# Nanobody recognition of a DUF3144 domain-containing protein

An arginine projects from a helix of the DUF3144 domain-containing protein of Burkholderiaceae, offering a positive charge and hydrogen-bond donors amid aromatic and leucine side chains. The nanobody examined here is modelled against this surface.

Target sequence: MTLETTLQQFQDSLPGTDAFVTVKKATRELIDADPAHAAAYFLLYGFARSYVLLYEDQAVTMDFAEAAKQELLGYMQGIARTLHGESAALLAEMNRIVSAYQGGKKTF

Starting nanobody, numbered sequentially along the chain: QLQLVESGGGLVQAGGSMRLSCAASRNIINYLVGWHRQAPGKQRELVAKILEERTYYADSVKGRFTISRDNTKNTVYLQMNSLKVEDTAVYYCAALQPWFFEDYWGQGTQVTVSS

Initially, the binder's CDR3 loop meets that arginine, Arg49, and the hydrophobic patch around the target's Phe42. CDR1 and CDR2 face the target's stretch from Leu53 to Gln58. All structures and binding changes come from prediction, not experiment. Each mutant is made from, and compared with, the incumbent, the best design so far.

## 1. Proline 98 to alanine

Mutating the binder's proline 98 to alanine, in CDR3, improves the modelled interface. Proline rests against the target's Gly46, Ser50 and Leu53, whereas alanine here keeps only Ser50. A smaller, less constrained residue may settle more easily against the helix. This mutant becomes the incumbent.

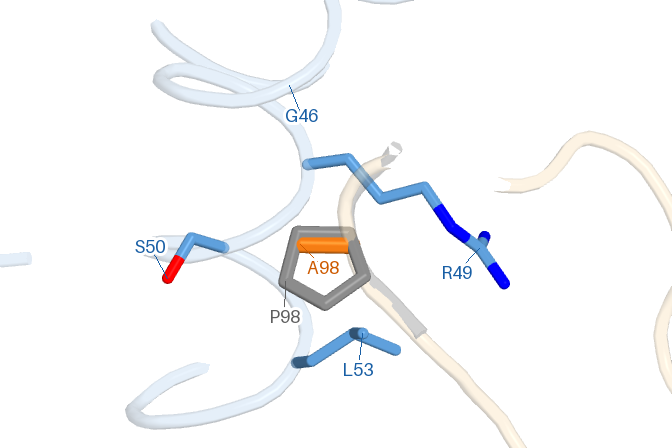
Proline 98 (gray) to alanine (orange), with the target's Gly46, Arg49, Ser50 and Leu53 in blue. Dashes in these pictures mark polar contacts in a single prediction; the text goes by what most predictions agree on, which may be fewer bonds.

## 2. Phenylalanine 100 to aspartate

Computed binding goes up on changing CDR3's phenylalanine 100 to aspartate. Both residues hydrogen-bond to the target's Arg49 through their backbone. Aspartate may better tolerate exposure to water, or complement the arginine's charge from a distance. The mutation is kept.

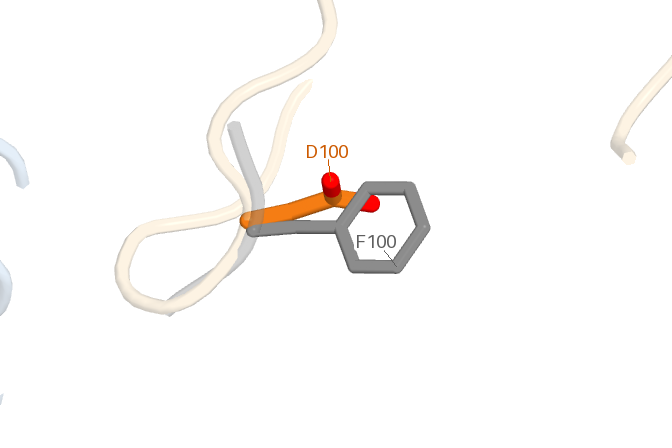
Phenylalanine 100 to aspartate, with no target residue near enough to draw.

## 3. Aspartate 100 to tyrosine

Changing the newly installed aspartate 100 to tyrosine makes the modelled interface deteriorate sharply. The backbone still bonds to the target's Arg49 and now reaches Tyr45 too, so the contacts do not explain the loss. The result does echo the preference for aspartate over phenylalanine, and Asp100 stays.

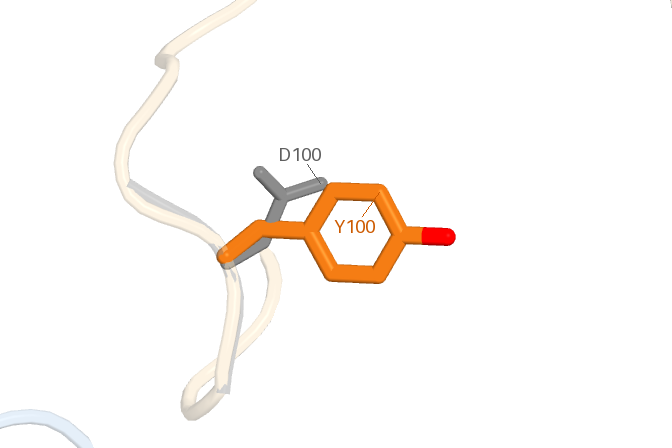
Aspartate 100 to tyrosine, with no target residue within drawing range.

## 4. Leucine 32 to lysine

In CDR1, mutating leucine 32 to lysine sends computed binding far down. Leucine lies against the target's Leu53, while the lysine mutant cannot be placed reliably. A charged group is probably a poor partner for this nonpolar spot.

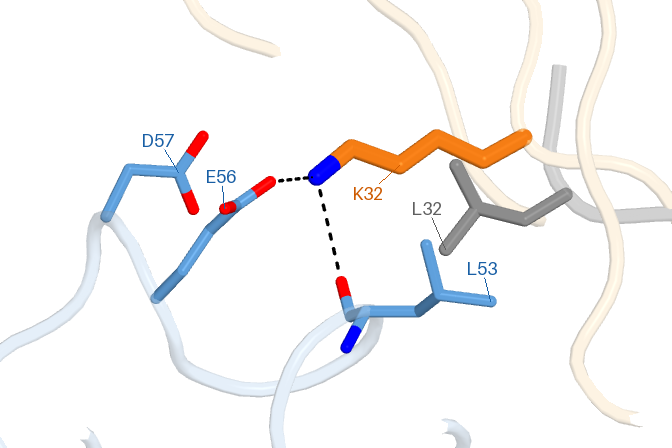
Leucine 32 to lysine, beside the target's Leu53, Glu56 and Asp57.

## 5. Tyrosine 56 to serine

With CDR2's tyrosine 56 changed to serine, computed binding goes down. Tyrosine covers the target's Asp57 and Gln58 and hydrogen-bonds to the Asp57 backbone. Serine only grazes Gln58, and is apparently too short to engage this loop.

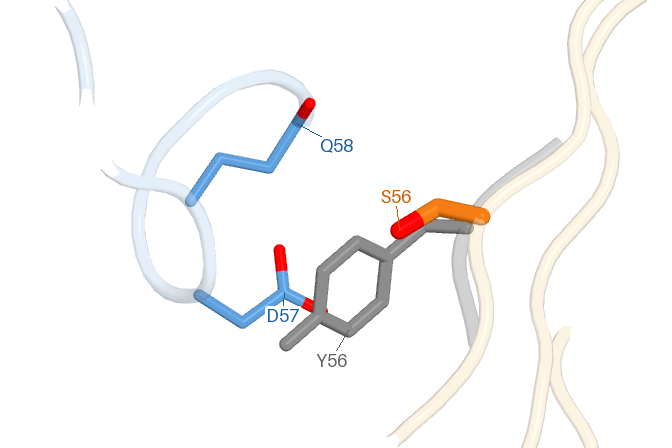
Tyrosine 56 to serine, facing the target's Asp57 and Gln58.

## 6. Leucine 32 to serine

The modelled interface deteriorates greatly on mutation of the binder's leucine 32 to serine. The contact with the target's Leu53 disappears, and serine finds no stable partner. Elsewhere, binder Leu51 gains packing against target Leu54, while binder Tyr56 loses its packing against target Gln58. The missing hydrophobic contact is a likely cause of the decline.

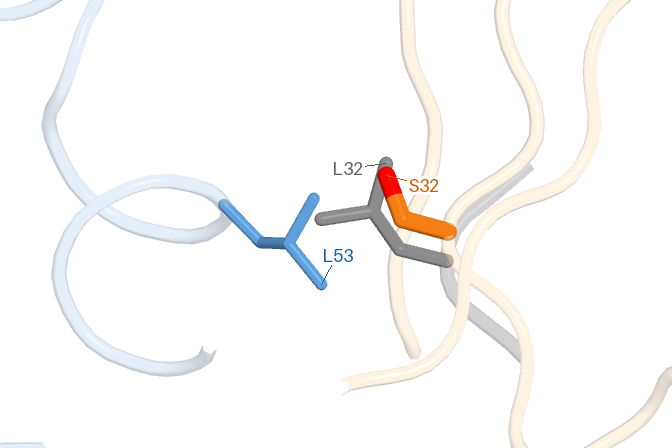
Leucine 32 to serine, near the target's Leu53.

## 7. Leucine 32 to phenylalanine

Enlarging the binder's leucine 32 to phenylalanine brings computed binding down, though less than lysine or serine does. The ring retains the target's Leu53 and adds Leu54. Hydrophobicity seems to limit the damage, but leucine's shape presumably fits better, and Leu32 remains.

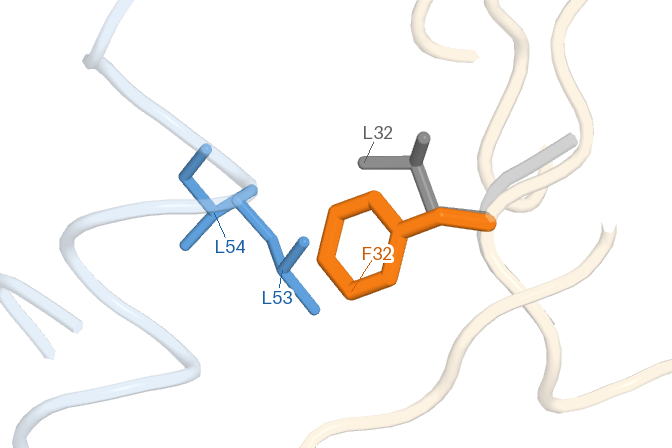
Leucine 32 to phenylalanine, with the target's Leu53 and Leu54.

## 8. Glutamine 97 to serine

When CDR3's glutamine 97 is mutated to serine, the modelled interface deteriorates. Its backbone hydrogen bond to the target's Arg49 survives, and binder Ala98 gains contact with that arginine. However, binder Trp99 loses its hydrogen bond to the backbone of target Phe42, suggesting an unfavorable shift in the loop.

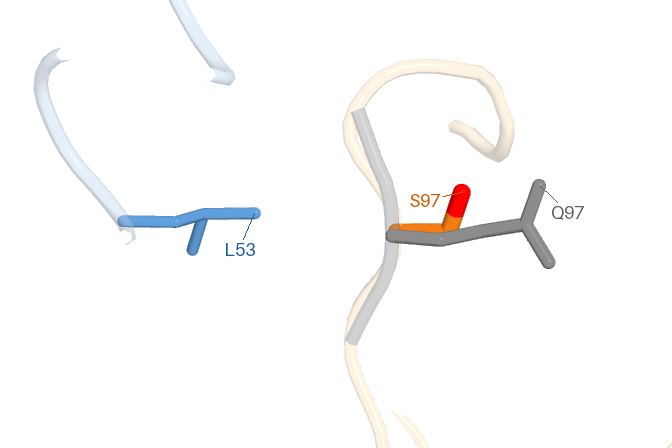
Glutamine 97 to serine, near the target's Leu53.

## 9. Alanine 98 to tryptophan

Computed binding goes down steeply with the change of the binder's alanine 98 to tryptophan. In the incumbent, alanine nestles against the target's Gly46 and Ser50; with tryptophan, no dependable arrangement of the complex emerges. Glycine lets a partner approach a helix closely, which probably leaves no room here for an indole.

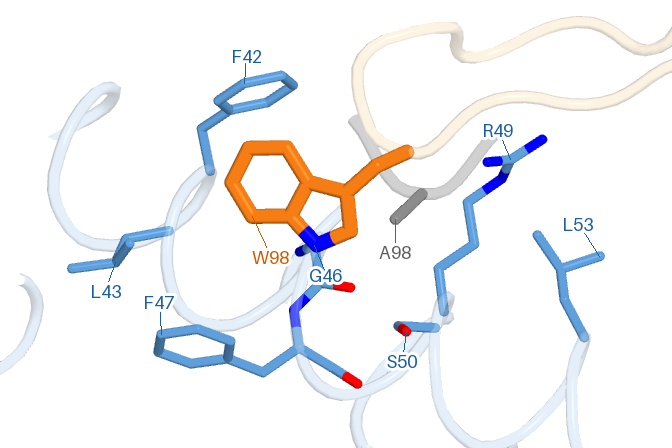
Alanine 98 to tryptophan, among target residues including Phe42, Gly46, Phe47 and Ser50.

## 10. Alanine 98 to arginine

Mutating the binder's alanine 98 to arginine causes a large deterioration in the modelled interface. Arginine touches the target's Ser50 and hydrogen-bonds to it, but gives up Gly46. Its bulk, and perhaps its charge near the target's Arg49, appear to outweigh the new bond.

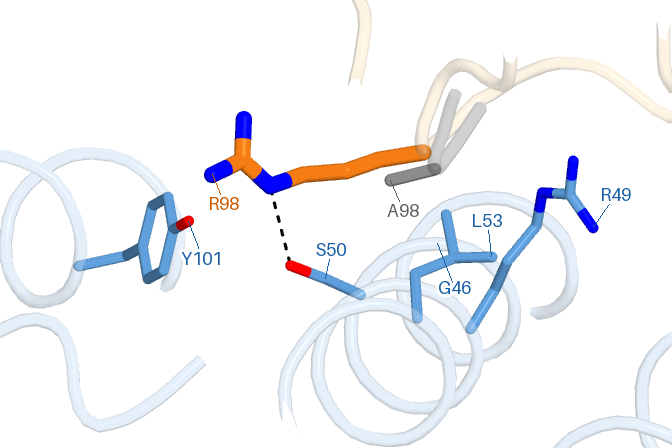
Alanine 98 to arginine, with the target's Gly46, Arg49, Ser50, Leu53 and Tyr101.

## 11. Aspartate 103 to leucine

Further along CDR3, changing aspartate 103 to leucine drives computed binding far down. Aspartate forms a salt bridge with the target's Arg49, which leucine cannot do, and the mutant's position on the target is uncertain. The charge pair plausibly anchors the loop.

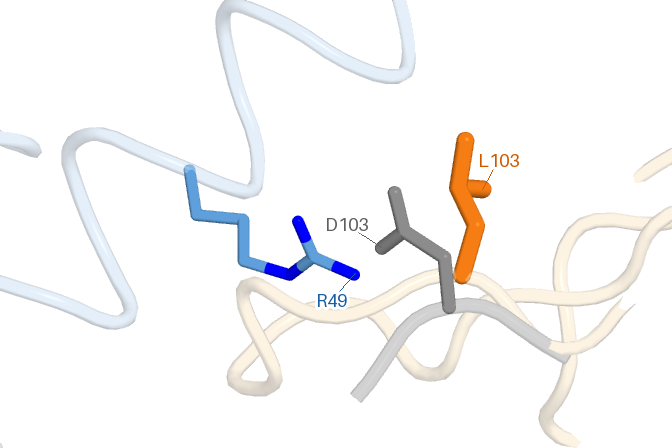
Aspartate 103 to leucine, laid onto the incumbent's pose beside the target's Arg49.

## 12. Alanine 98 to methionine

The modelled interface deteriorates severely when the binder's alanine 98 is changed to methionine. Methionine keeps the target's Gly46 and Ser50 and reaches Phe47. Meanwhile, binder Trp99 loses both its own Phe47 contact and its hydrogen bond to the target's Phe42 backbone. Even a flexible side chain seems to crowd its neighbor, so Ala98 stays.

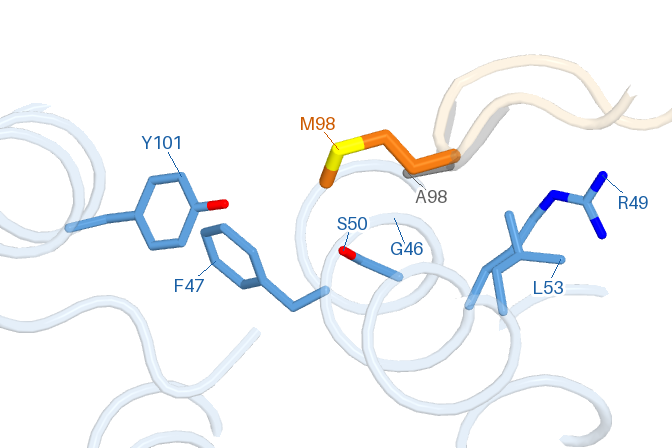
Alanine 98 to methionine, among target residues including Gly46, Phe47 and Ser50.

## 13. Phenylalanine 101 to lysine

On mutation of the binder's phenylalanine 101 to lysine, computed binding goes down sharply. This CDR3 ring sits against the target's Arg28, Ile31, Phe42 and Tyr45, whereas the mutant yields no trustworthy model of the complex. Lysine probably fails to replace the aromatic packing and may be repelled by Arg28.

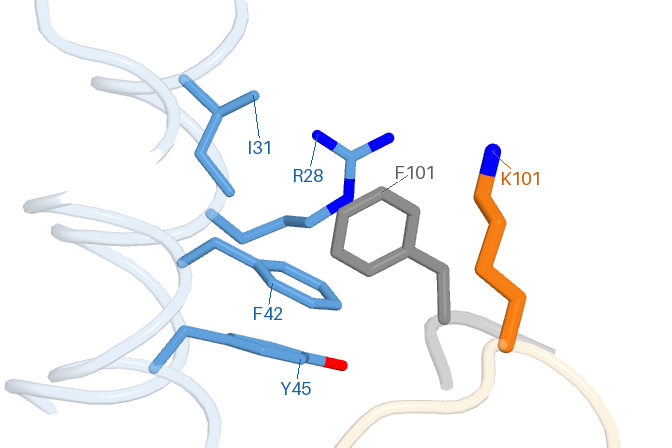
Phenylalanine 101 to lysine, with the target's Arg28, Ile31, Phe42 and Tyr45.

## 14. Leucine 96 to alanine

Trimming CDR3's leucine 96 to alanine improves the modelled interface. Alanine still touches the target's Leu53, and binder Leu32 now reaches target Leu54. Less bulk may let the surrounding surfaces close together. This mutant takes over as the incumbent.

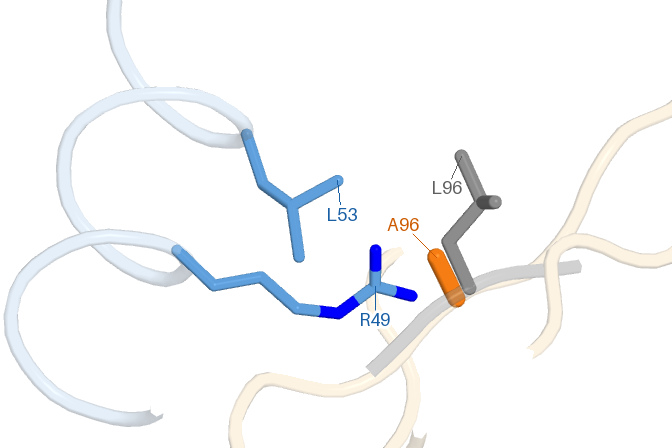
Leucine 96 to alanine, beside the target's Arg49 and Leu53.

## 15. Tyrosine 56 to asparagine

Changing the binder's tyrosine 56 to asparagine leaves computed binding essentially level. In the current incumbent, tyrosine leans on the target's Gln58; asparagine preserves that contact and adds a hydrogen bond to it. The bond may merely offset the loss of the ring, and the mutation is not adopted.

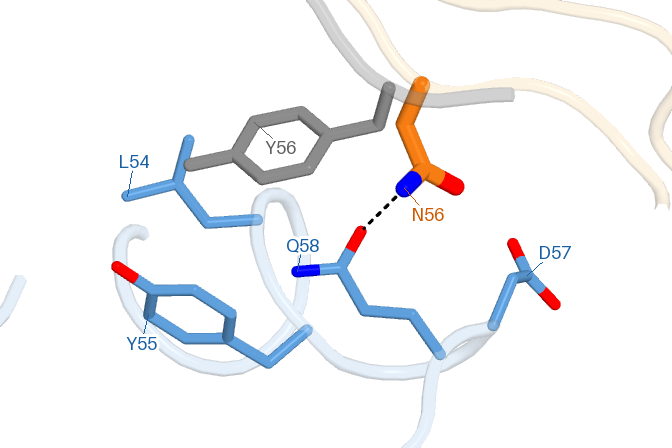
Tyrosine 56 to asparagine, with the target's Leu54, Tyr55, Asp57 and Gln58.

## 16. Tyrosine 56 to methionine

The modelled interface holds about steady on mutating the binder's tyrosine 56 to methionine. Methionine lies along the target's Asp57 as well as tyrosine's partner, Gln58. Taken with serine and asparagine, this suggests that reaching the loop matters more than a particular chemistry. Tyr56 is retained.

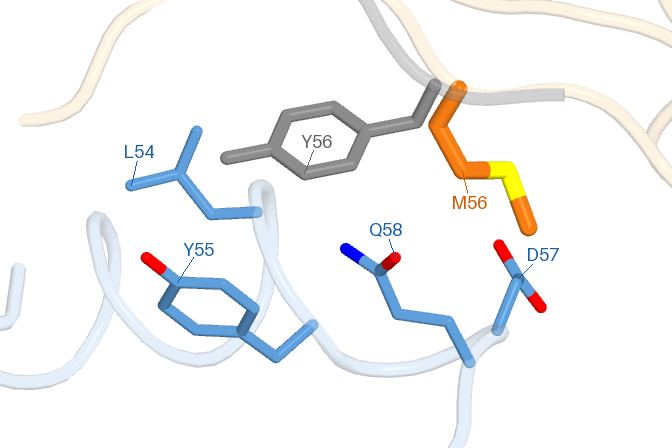
Tyrosine 56 to methionine, with the target's Leu54, Tyr55, Asp57 and Gln58.

## 17. Glutamine 97 to glycine

With the binder's glutamine 97 changed to glycine, computed binding goes up. The backbone bond to the target's Arg49 persists, while binder Trp99 loses packing against target Leu43 and binder Asp100 loses a backbone hydrogen bond to target Tyr45. These contacts do not account for the gain. Since serine is unfavorable here, glycine's backbone freedom is a likelier reason than smallness alone. The mutation is kept.

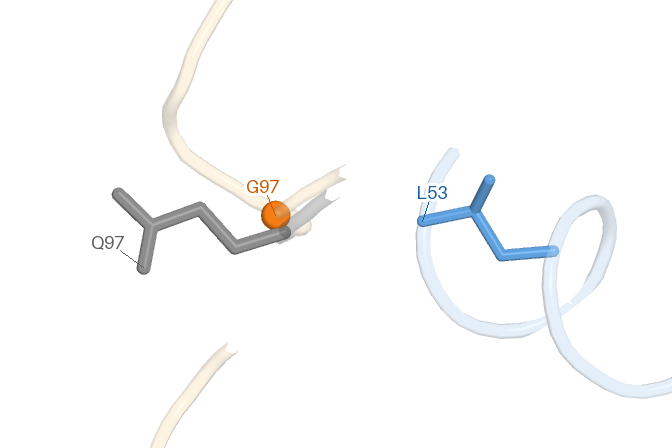
Glutamine 97 to glycine, near the target's Leu53.

## The resulting design

The best design is mutant 17, which combines leucine 96 to alanine, glutamine 97 to glycine, proline 98 to alanine and phenylalanine 100 to aspartate, all in CDR3. Its computed binding is far above that of the start, and its interface is predicted with confidence.

Final sequence: QLQLVESGGGLVQAGGSMRLSCAASRNIINYLVGWHRQAPGKQRELVAKILEERTYYADSVKGRFTISRDNTKNTVYLQMNSLKVEDTAVYYCAAAGAWDFEDYWGQGTQVTVSS

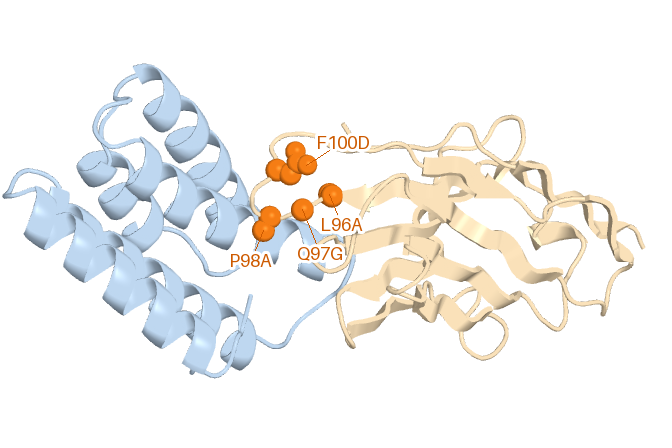
The final complex, with the target pale blue, the binder pale orange and the side chains that differ from the start as orange spheres.

## What this target wants from a binder

The predictions favor a CDR3 that surrounds the target's Arg49, with a salt bridge from Asp103 and backbone hydrogen bonds from Gly97, Asp100 and Glu102. Aromatic side chains cover the adjoining patch: binder Phe101 meets target Arg28, Ile31, Phe42 and Tyr45, while binder Trp99 meets target Phe42, Gly46 and Phe47. Around these anchors, the preferred binder residues are alanine at 96 and 98, glycine at 97 and aspartate rather than an aromatic at 100.

Outside CDR3, the models prefer leucine at binder position 32, against the target's Leu53 and Leu54. Position 56 accepts tyrosine, asparagine or methionine, each of which reaches target Gln58. Binder Lys49 forms a salt bridge with target Asp57, although its contribution, like that of Trp99, is untested by mutation.

Predicted binding suffers from serine at binder positions 56 or 97 and from phenylalanine at 32. It suffers most from lysine or serine at 32, bulk at 98, tyrosine at 100, lysine at 101 and leucine in place of the acid at 103.